Changing a minibinder against an Rv2179c-like exoribonuclease domain

The target is the 3'-5' exoribonuclease Rv2179c-like domain-containing protein.

Target sequence: MAVPKVYPKKANIVVDIETLDTAHNAATIDIAAVSLYEVEGLPRYFNVKIKPSQYLGHAAFSANNATRDFHEKQNPGYVQECEEIGLTIQEAALALFAFMQSYNDVFELHCWSQGKDFDFPILSNFMKVAELDVPWNYGKVHCLRDLVWLNPKCRIYPEAGSVKHKALPDAVFEARQLHEVVQSNSWYQRLMS

Starting binder: DERREFIKELKKKMKTLRKLIKMIAKAIKRSKNPSSKKQLAQVLEFLLRSFEIIERRIERARR

Structure prediction before any mutation:
Amino acid sequence: MAVPKVYPKKANIVVDIETLDTAHNAATIDIAAVSLYEVEGLPRYFNVKIKPSQYLGHAAFSANNATRDFHEKQNPGYVQECEEIGLTIQEAALALFAFMQSYNDVFELHCWSQGKDFDFPILSNFMKVAELDVPWNYGKVHCLRDLVWLNPKCRIYPEAGSVKHKALPDAVFEARQLHEVVQSNSWYQRLMS
Amino acid sequence: DERREFIKELKKKMKTLRKLIKMIAKAIKRSKNPSSKKQLAQVLEFLLRSFEIIERRIERARR
């Protein structure tokens, strides 16, 4: 008898962003979202960049030179790459909404970030300024940092020379971290399905 | 009746998804940047996949 495939009732999406400040109204230049598992042929990976020049003089967003200098030091040319290939604020907000809603329409949407008190408040402001609703439920937004703190033996570390401080590589790594915790305990596996 | 309510909820989601598909299609049409068009087209694929999944769920529920 073939083992039946059980479709997850929940989708677990890990989100990472890169910004030009650390306040709740920080300008966002790179957004990534990664589904923990491949489900029903939906794309696992989402990544859009936002042109930073749109934030110059923008009353709703904050940016600072120290954060720009950090990005240039960590990944020379990265902010310029976001300028060259980035979307408008409205395009990026609509793209993010569409990706998250495509999961929310089919599954119970659960979102994760490291730590949820940074990425999700900033993204909520971003969506509000773009005049879009958020597709996630505040009660289903989770903190990966707290989960790892409670499960310290599951902590993984990036490989030497891996890319850091870009949204997609960071989100992929964080999804692997979440996976390690989930696999450590059958209760977590049941809870997250 | 539970089956009927389930299908009704799925049809409601399809209606919302059709609206979103139209919004993305308009954004693609308005965009002058080939990179933006390509990125938005990928988003449209996400929505079409979600729509297809909901259709299959309705078909299964009607059996």

All structures and changes in binding described here are predicted, not measured.

After changing Ile24 to Asn and Ile54 to His, the binder is predicted to lose much of its affinity. Ile24, on its first helix, rests against target Leu94 and Ala98, while Ile54, on the second, only grazes target Asp105 and Val106. The mutant has no reliable placement. Asn probably suits that greasy patch poorly, but the two effects cannot be separated. The starting design remains the baseline.

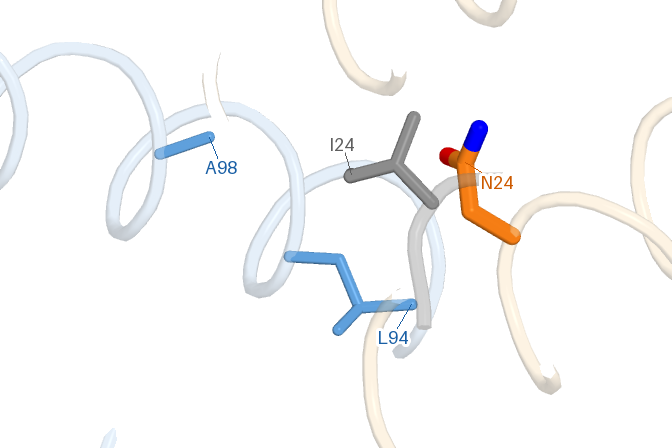
Ile24 to Asn near target Leu94 and Ala98, with the old side chain gray, the new one orange and target residues blue. Dashes in these pictures mark polar contacts in a single prediction; the description keeps to bonds found in a majority of the models.

Leu20 to Phe with Ile54 to Glu gives a much worse predicted binder. Leu20, on the first helix, lies against target Phe97 and Ala98. A ring may crowd that spot, and Glu54 could repel target Asp105, but without a trustworthy model of the complex both ideas are guesses. Neither change is kept.

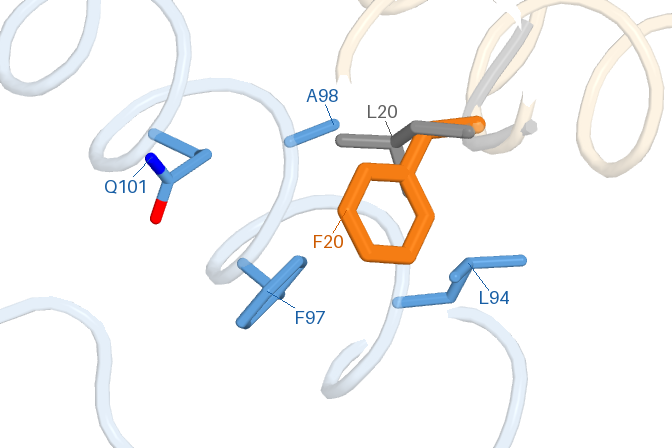
Leu20 to Phe, laid onto the earlier pose, with target Leu94, Phe97, Ala98 and Gln101.

Introducing Ile54 to Lys alone sharply lowers the predicted affinity. A positive charge near target Asp105 looks reasonable, yet no convincing binding mode emerges. The light contacts of Ile54 do not explain so large a loss, and the baseline stands.

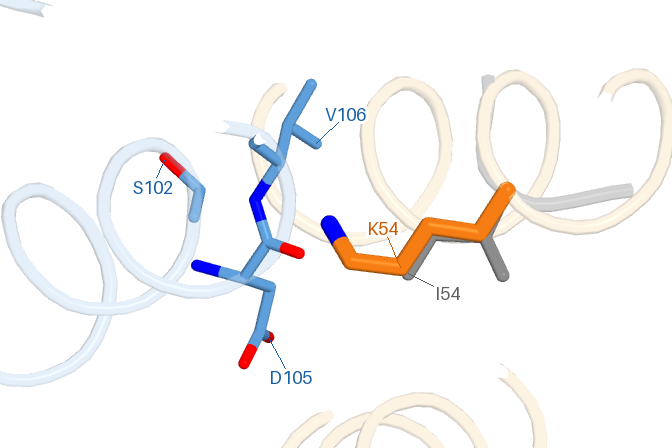
Ile54 to Lys, laid onto the earlier pose, with target Ser102, Asp105 and Val106.

Val43 to Leu is worth a look, because it badly impairs modelled binding. Val43, on the binder's second helix, sits against target Ala95, and with Leu the docking becomes uncertain. Both side chains are hydrophobic, so I suspect the longer one does not fit where the helices approach closely. Val stays.

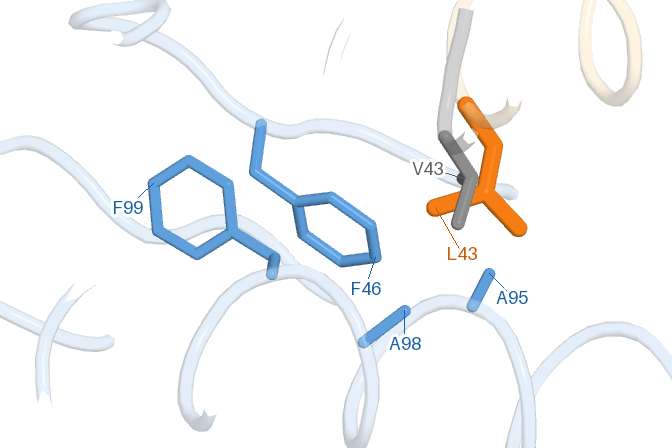
Val43 to Leu among target Phe46, Ala95, Ala98 and Phe99.

Relative to the baseline, Ser36 to Tyr with Arg56 to Lys is predicted to strongly disfavor the complex. Both are on the second helix, where Ser36 brushes target Gly86, Leu87 and Glu91 and Arg56 has no lasting partner. The rigid ring is the likelier culprit, though it is not tested alone and the mutant cannot be placed reliably. Both are dropped.

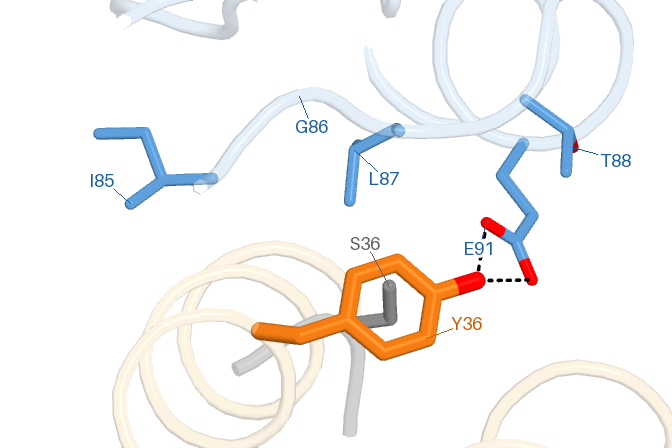
Ser36 to Tyr beside target Ile85, Gly86, Leu87 and Glu91.

The Ser50 to Leu mutant is predicted to bind far better. Ser50, midway along the second helix, touches target Ser102 and hydrogen bonds to its backbone. Leu gives up that bond and nestles against target Leu42, Ser102 and Val106. Neighboring contacts adjust: binder Leu17 and Leu20 reach target Ser102, Val43 trades target Ala95 for target Phe46, and Arg57 loses its salt bridge to target Glu40. Burying more nonpolar surface apparently outweighs the lost polar contacts. This becomes the baseline.

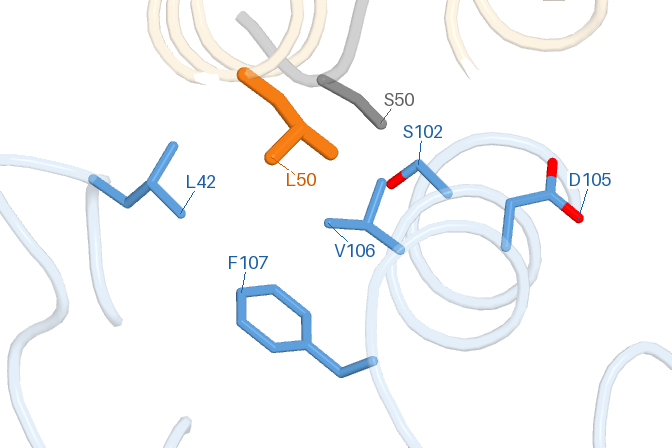
Ser50 to Leu with target Leu42, Ser102, Asp105, Val106 and Phe107.

After Leu20 to Lys and Ile54 to Lys, the binder is expected to gain affinity. The pose shifts. Leu20 covered target Phe97, Ala98, Gln101 and Ser102, whereas Lys20 leans on Leu94, presumably through its aliphatic stem. Position 54 exchanges contact with target Val106 for a salt bridge to Asp105. The first helix loses several contacts, while the second picks up target Leu87, Ala95 and Phe46. Lys54 fared badly in the starting design, so its value seems to depend on Leu50, Lys20 or both. The pair is carried forward together.

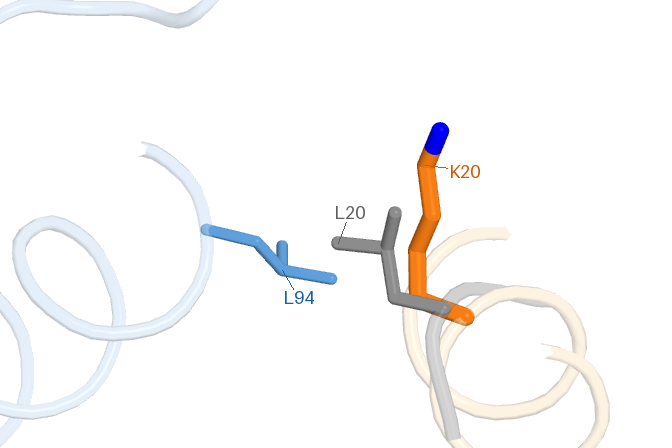
Leu20 to Lys beside target Leu94, with the old binder laid onto the new pose.

Asn33 to Gln with Lys54 to Glu makes a far weaker predicted binder, with no dependable pose. Asn33, in the binder's loop, hydrogen bonds to the backbone of target Glu84, a geometry the longer Gln may miss. Glu54 puts an acid where Lys paired with target Asp105. Repulsion is plausible, but either change could contribute, and both are discarded.

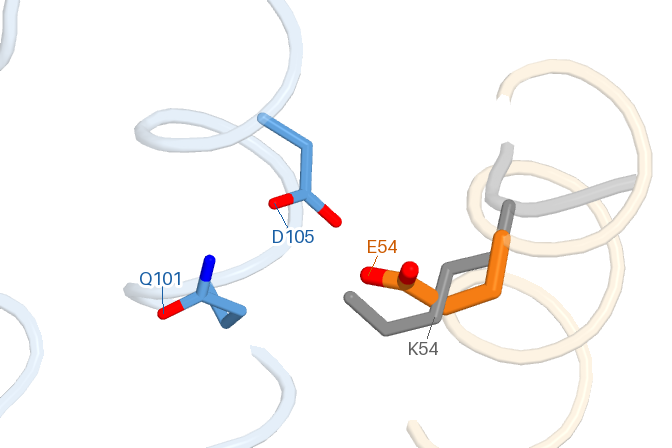
Lys54 to Glu with target Gln101 and Asp105.

Introducing Pro34 to Lys leaves predicted affinity about the same. At the start of the binder's second helix, neither side chain makes sustained contact with the target, which probably explains the tolerance. Pro is retained.

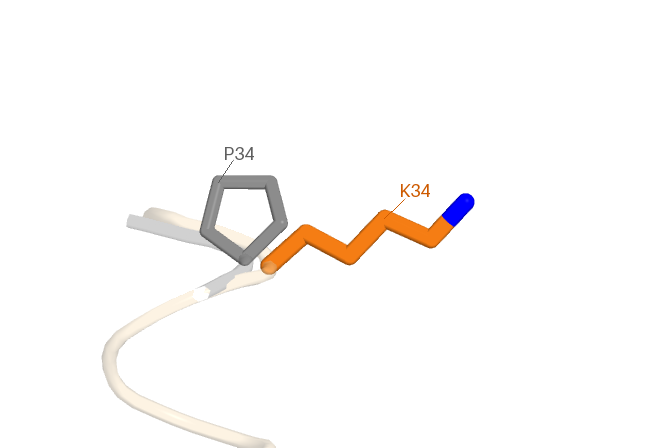
Pro34 to Lys, with no target residue close enough to draw.

Ser35 to Gly deserves a look, as it improves modelled binding. Ser35, early in the second helix, rests on target Ile85, which Gly only skims, and farther along binder Arg49 gains contact with target Leu42. Losing the side chain may let the helix settle more comfortably, though the contacts hardly account for the gain. Gly35 joins the baseline.

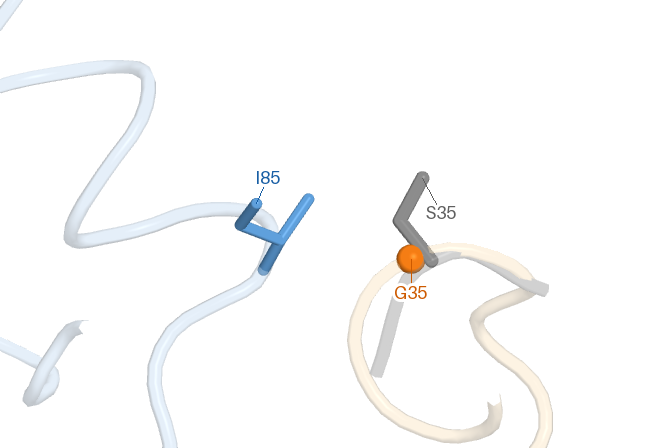
Ser35 to Gly next to target Ile85.

Relative to the baseline, Ser36 to Arg seems to leave predicted complex formation unaffected. Ser36 now hydrogen bonds to the backbone of target Ile85. Arg instead lies against Ile85 and forms a salt bridge with target Glu91, while binder Gln39 gains contact with target Lys49. An ion pair at the edge of an interface may do little more than replace the lost bond. Ser stays.

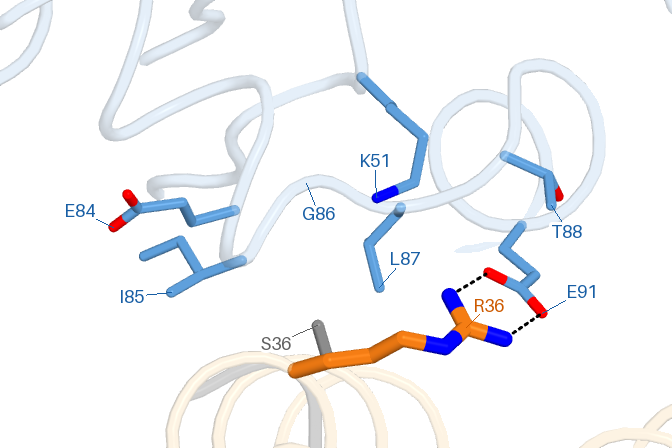
Ser36 to Arg with target Lys51, Ile85, Leu87 and Glu91.

The mutant carrying Lys8 to Ala and Thr16 to Glu is predicted to bind about as well. Neither first-helix position engages the target consistently, before or after. Elsewhere, binder Gln39 gains contact with target Val48, and Gln42 loses its hydrogen bond to the backbone of target Asn47, with no evident net effect. The baseline is unchanged.

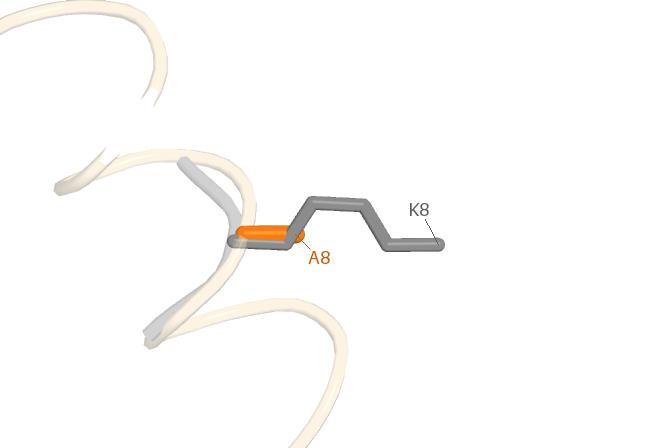
Lys8 to Ala, with no target residue near enough to show.

After Leu50 to Asp, the binder shows a large computed loss in affinity. In the current pose Leu50 covers target Phe97, Ala98, Gln101 and Ser102. Asp abandons that packing and brings its charge close to target Asp105, while binder Leu47 and Ile53 lose their hold on target Ala98 and Val106, respectively. Taken with the Ser result, this suggests the site wants hydrophobic bulk. Leu stays.

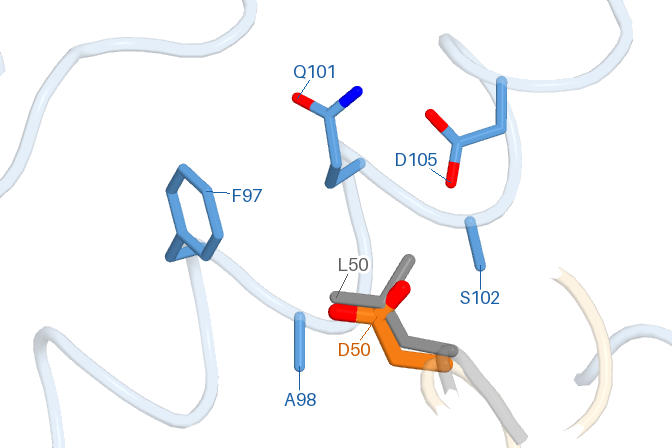
Leu50 to Asp facing target Phe97, Ala98, Gln101, Ser102 and Asp105.

Ile53 to Val brings no real change in predicted binding. Ile53, on the second helix, touches target Ser102, Asp105 and Val106, and the shorter Val keeps only Asp105. The extra reach seems to count for little, and the baseline keeps Ile.

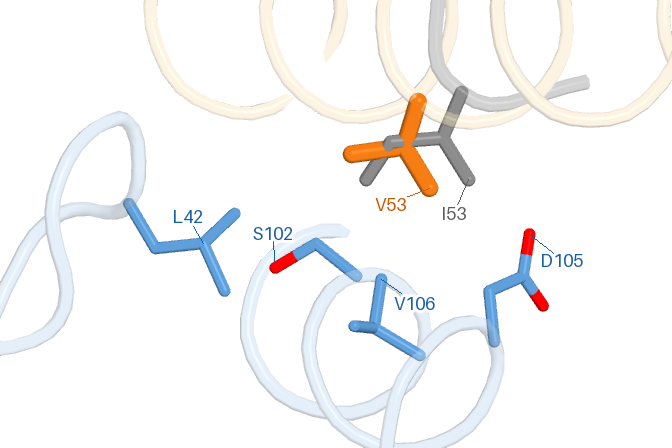
Ile53 to Val with target Leu42, Ser102, Asp105 and Val106.

Introducing Arg49 to Thr leaves the expected affinity roughly where it was. Arg49 reaches from the second helix to a target loop, lying on Gly41 and Leu42 and hydrogen bonding to the Gly41 backbone. Thr makes only glancing contact. Those interactions may barely repay the cost of ordering a long, flexible side chain. The change is not adopted.

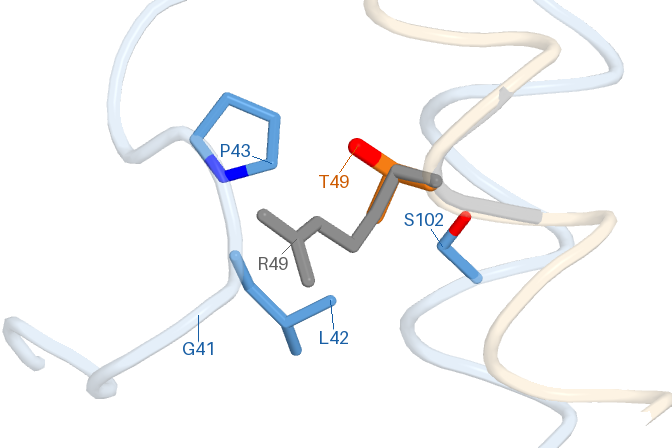
Arg49 to Thr near target Gly41, Leu42, Pro43 and Ser102.

Ser36 to Glu is worth noting, because it hardly moves modelled binding. Glu replaces the hydrogen bond to the backbone of target Ile85 with packing on that residue and a salt bridge to target Lys51. Either charge can thus find a partner here without a net benefit, so Ser remains.

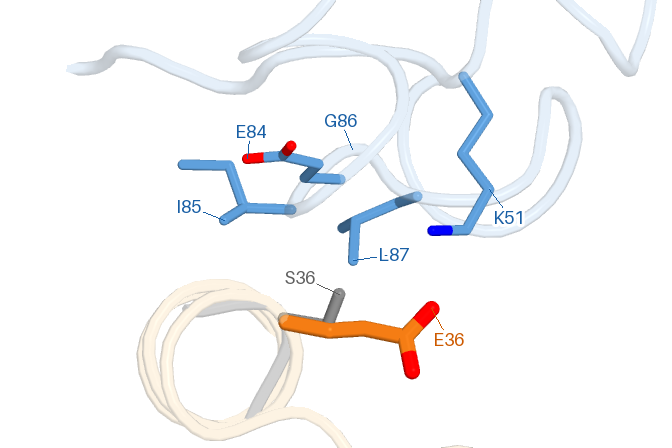
Ser36 to Glu with target Lys51, Glu84, Ile85 and Leu87.

Relative to the baseline, Lys20 to Val with Gln42 to Thr is predicted to disfavor the complex heavily. Val20 still touches target Leu94, but binder Ile24 and Leu47 no longer do. Thr42, on the second helix, loses the hydrogen bond from Gln to the backbone of target Asn47, and binder Arg49 loses its bond to target Gly41. New contacts from binder Lys13 to target Asp105 and Met23 to target Leu94 do not compensate. Both bonds were lost harmlessly in other mutants, so disturbed packing around Leu94 may matter more, though neither change is isolated. Both are rejected.

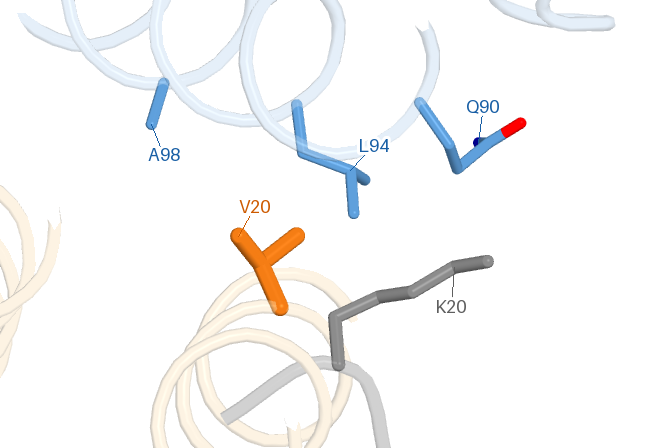
Lys20 to Val with target Gln90, Leu94 and Ala98.

The best design combines Ser50 to Leu, Leu20 to Lys, Ile54 to Lys and Ser35 to Gly. It is predicted to bind far better than the start, with a confidently modelled interface.

Final binder: DERREFIKELKKKMKTLRKKIKMIAKAIKRSKNPGSKKQLAQVLEFLLRLFEIKERRIERARR

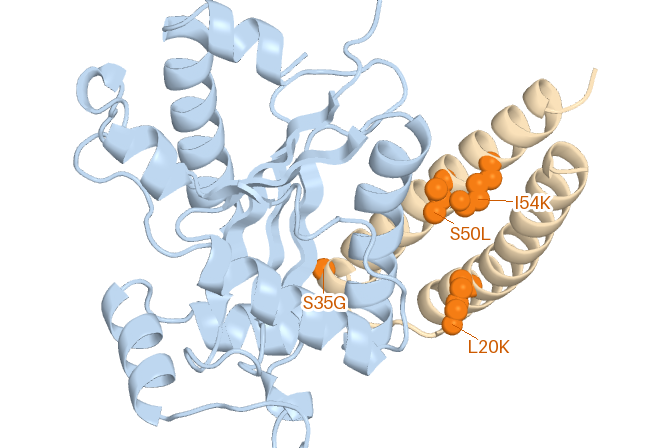
The whole final complex, with the target pale blue, the binder pale orange and side chains that differ from the start as orange spheres.

The predictions favor a binder whose second helix lays nonpolar side chains along the target surface from Leu94 to Ser102. Leu at binder position 50 is the clearest preference, with Ser and Asp both much poorer. A compact Val43 suits target Ala95, and Leu there, tried only in the starting design, is strongly disfavored. Binder Phe46, against target Pro43, Phe46 and Phe99, and binder Leu40 and Leu47 complete this stripe, though none is varied. From the first helix, Lys20 and Ile24 cover target Leu94.

At one end, target Asp105 pairs with binder Lys54 and Arg57, but Lys54 is favored only in company with Leu50 and Lys20. Every mutant with an acid at 50 or 54 fares badly. At the other end, the models favor Gly35 beside target Ile85, with binder Asn33, Ser36 and Gln39 bonding to target backbone. Position 36 accepts flexible side chains of either charge, while Tyr is suspect. Binder positions 8, 16, 34, 49 and 53 tolerate the changes tried, and extra salt bridges from position 36 bring no predicted gain.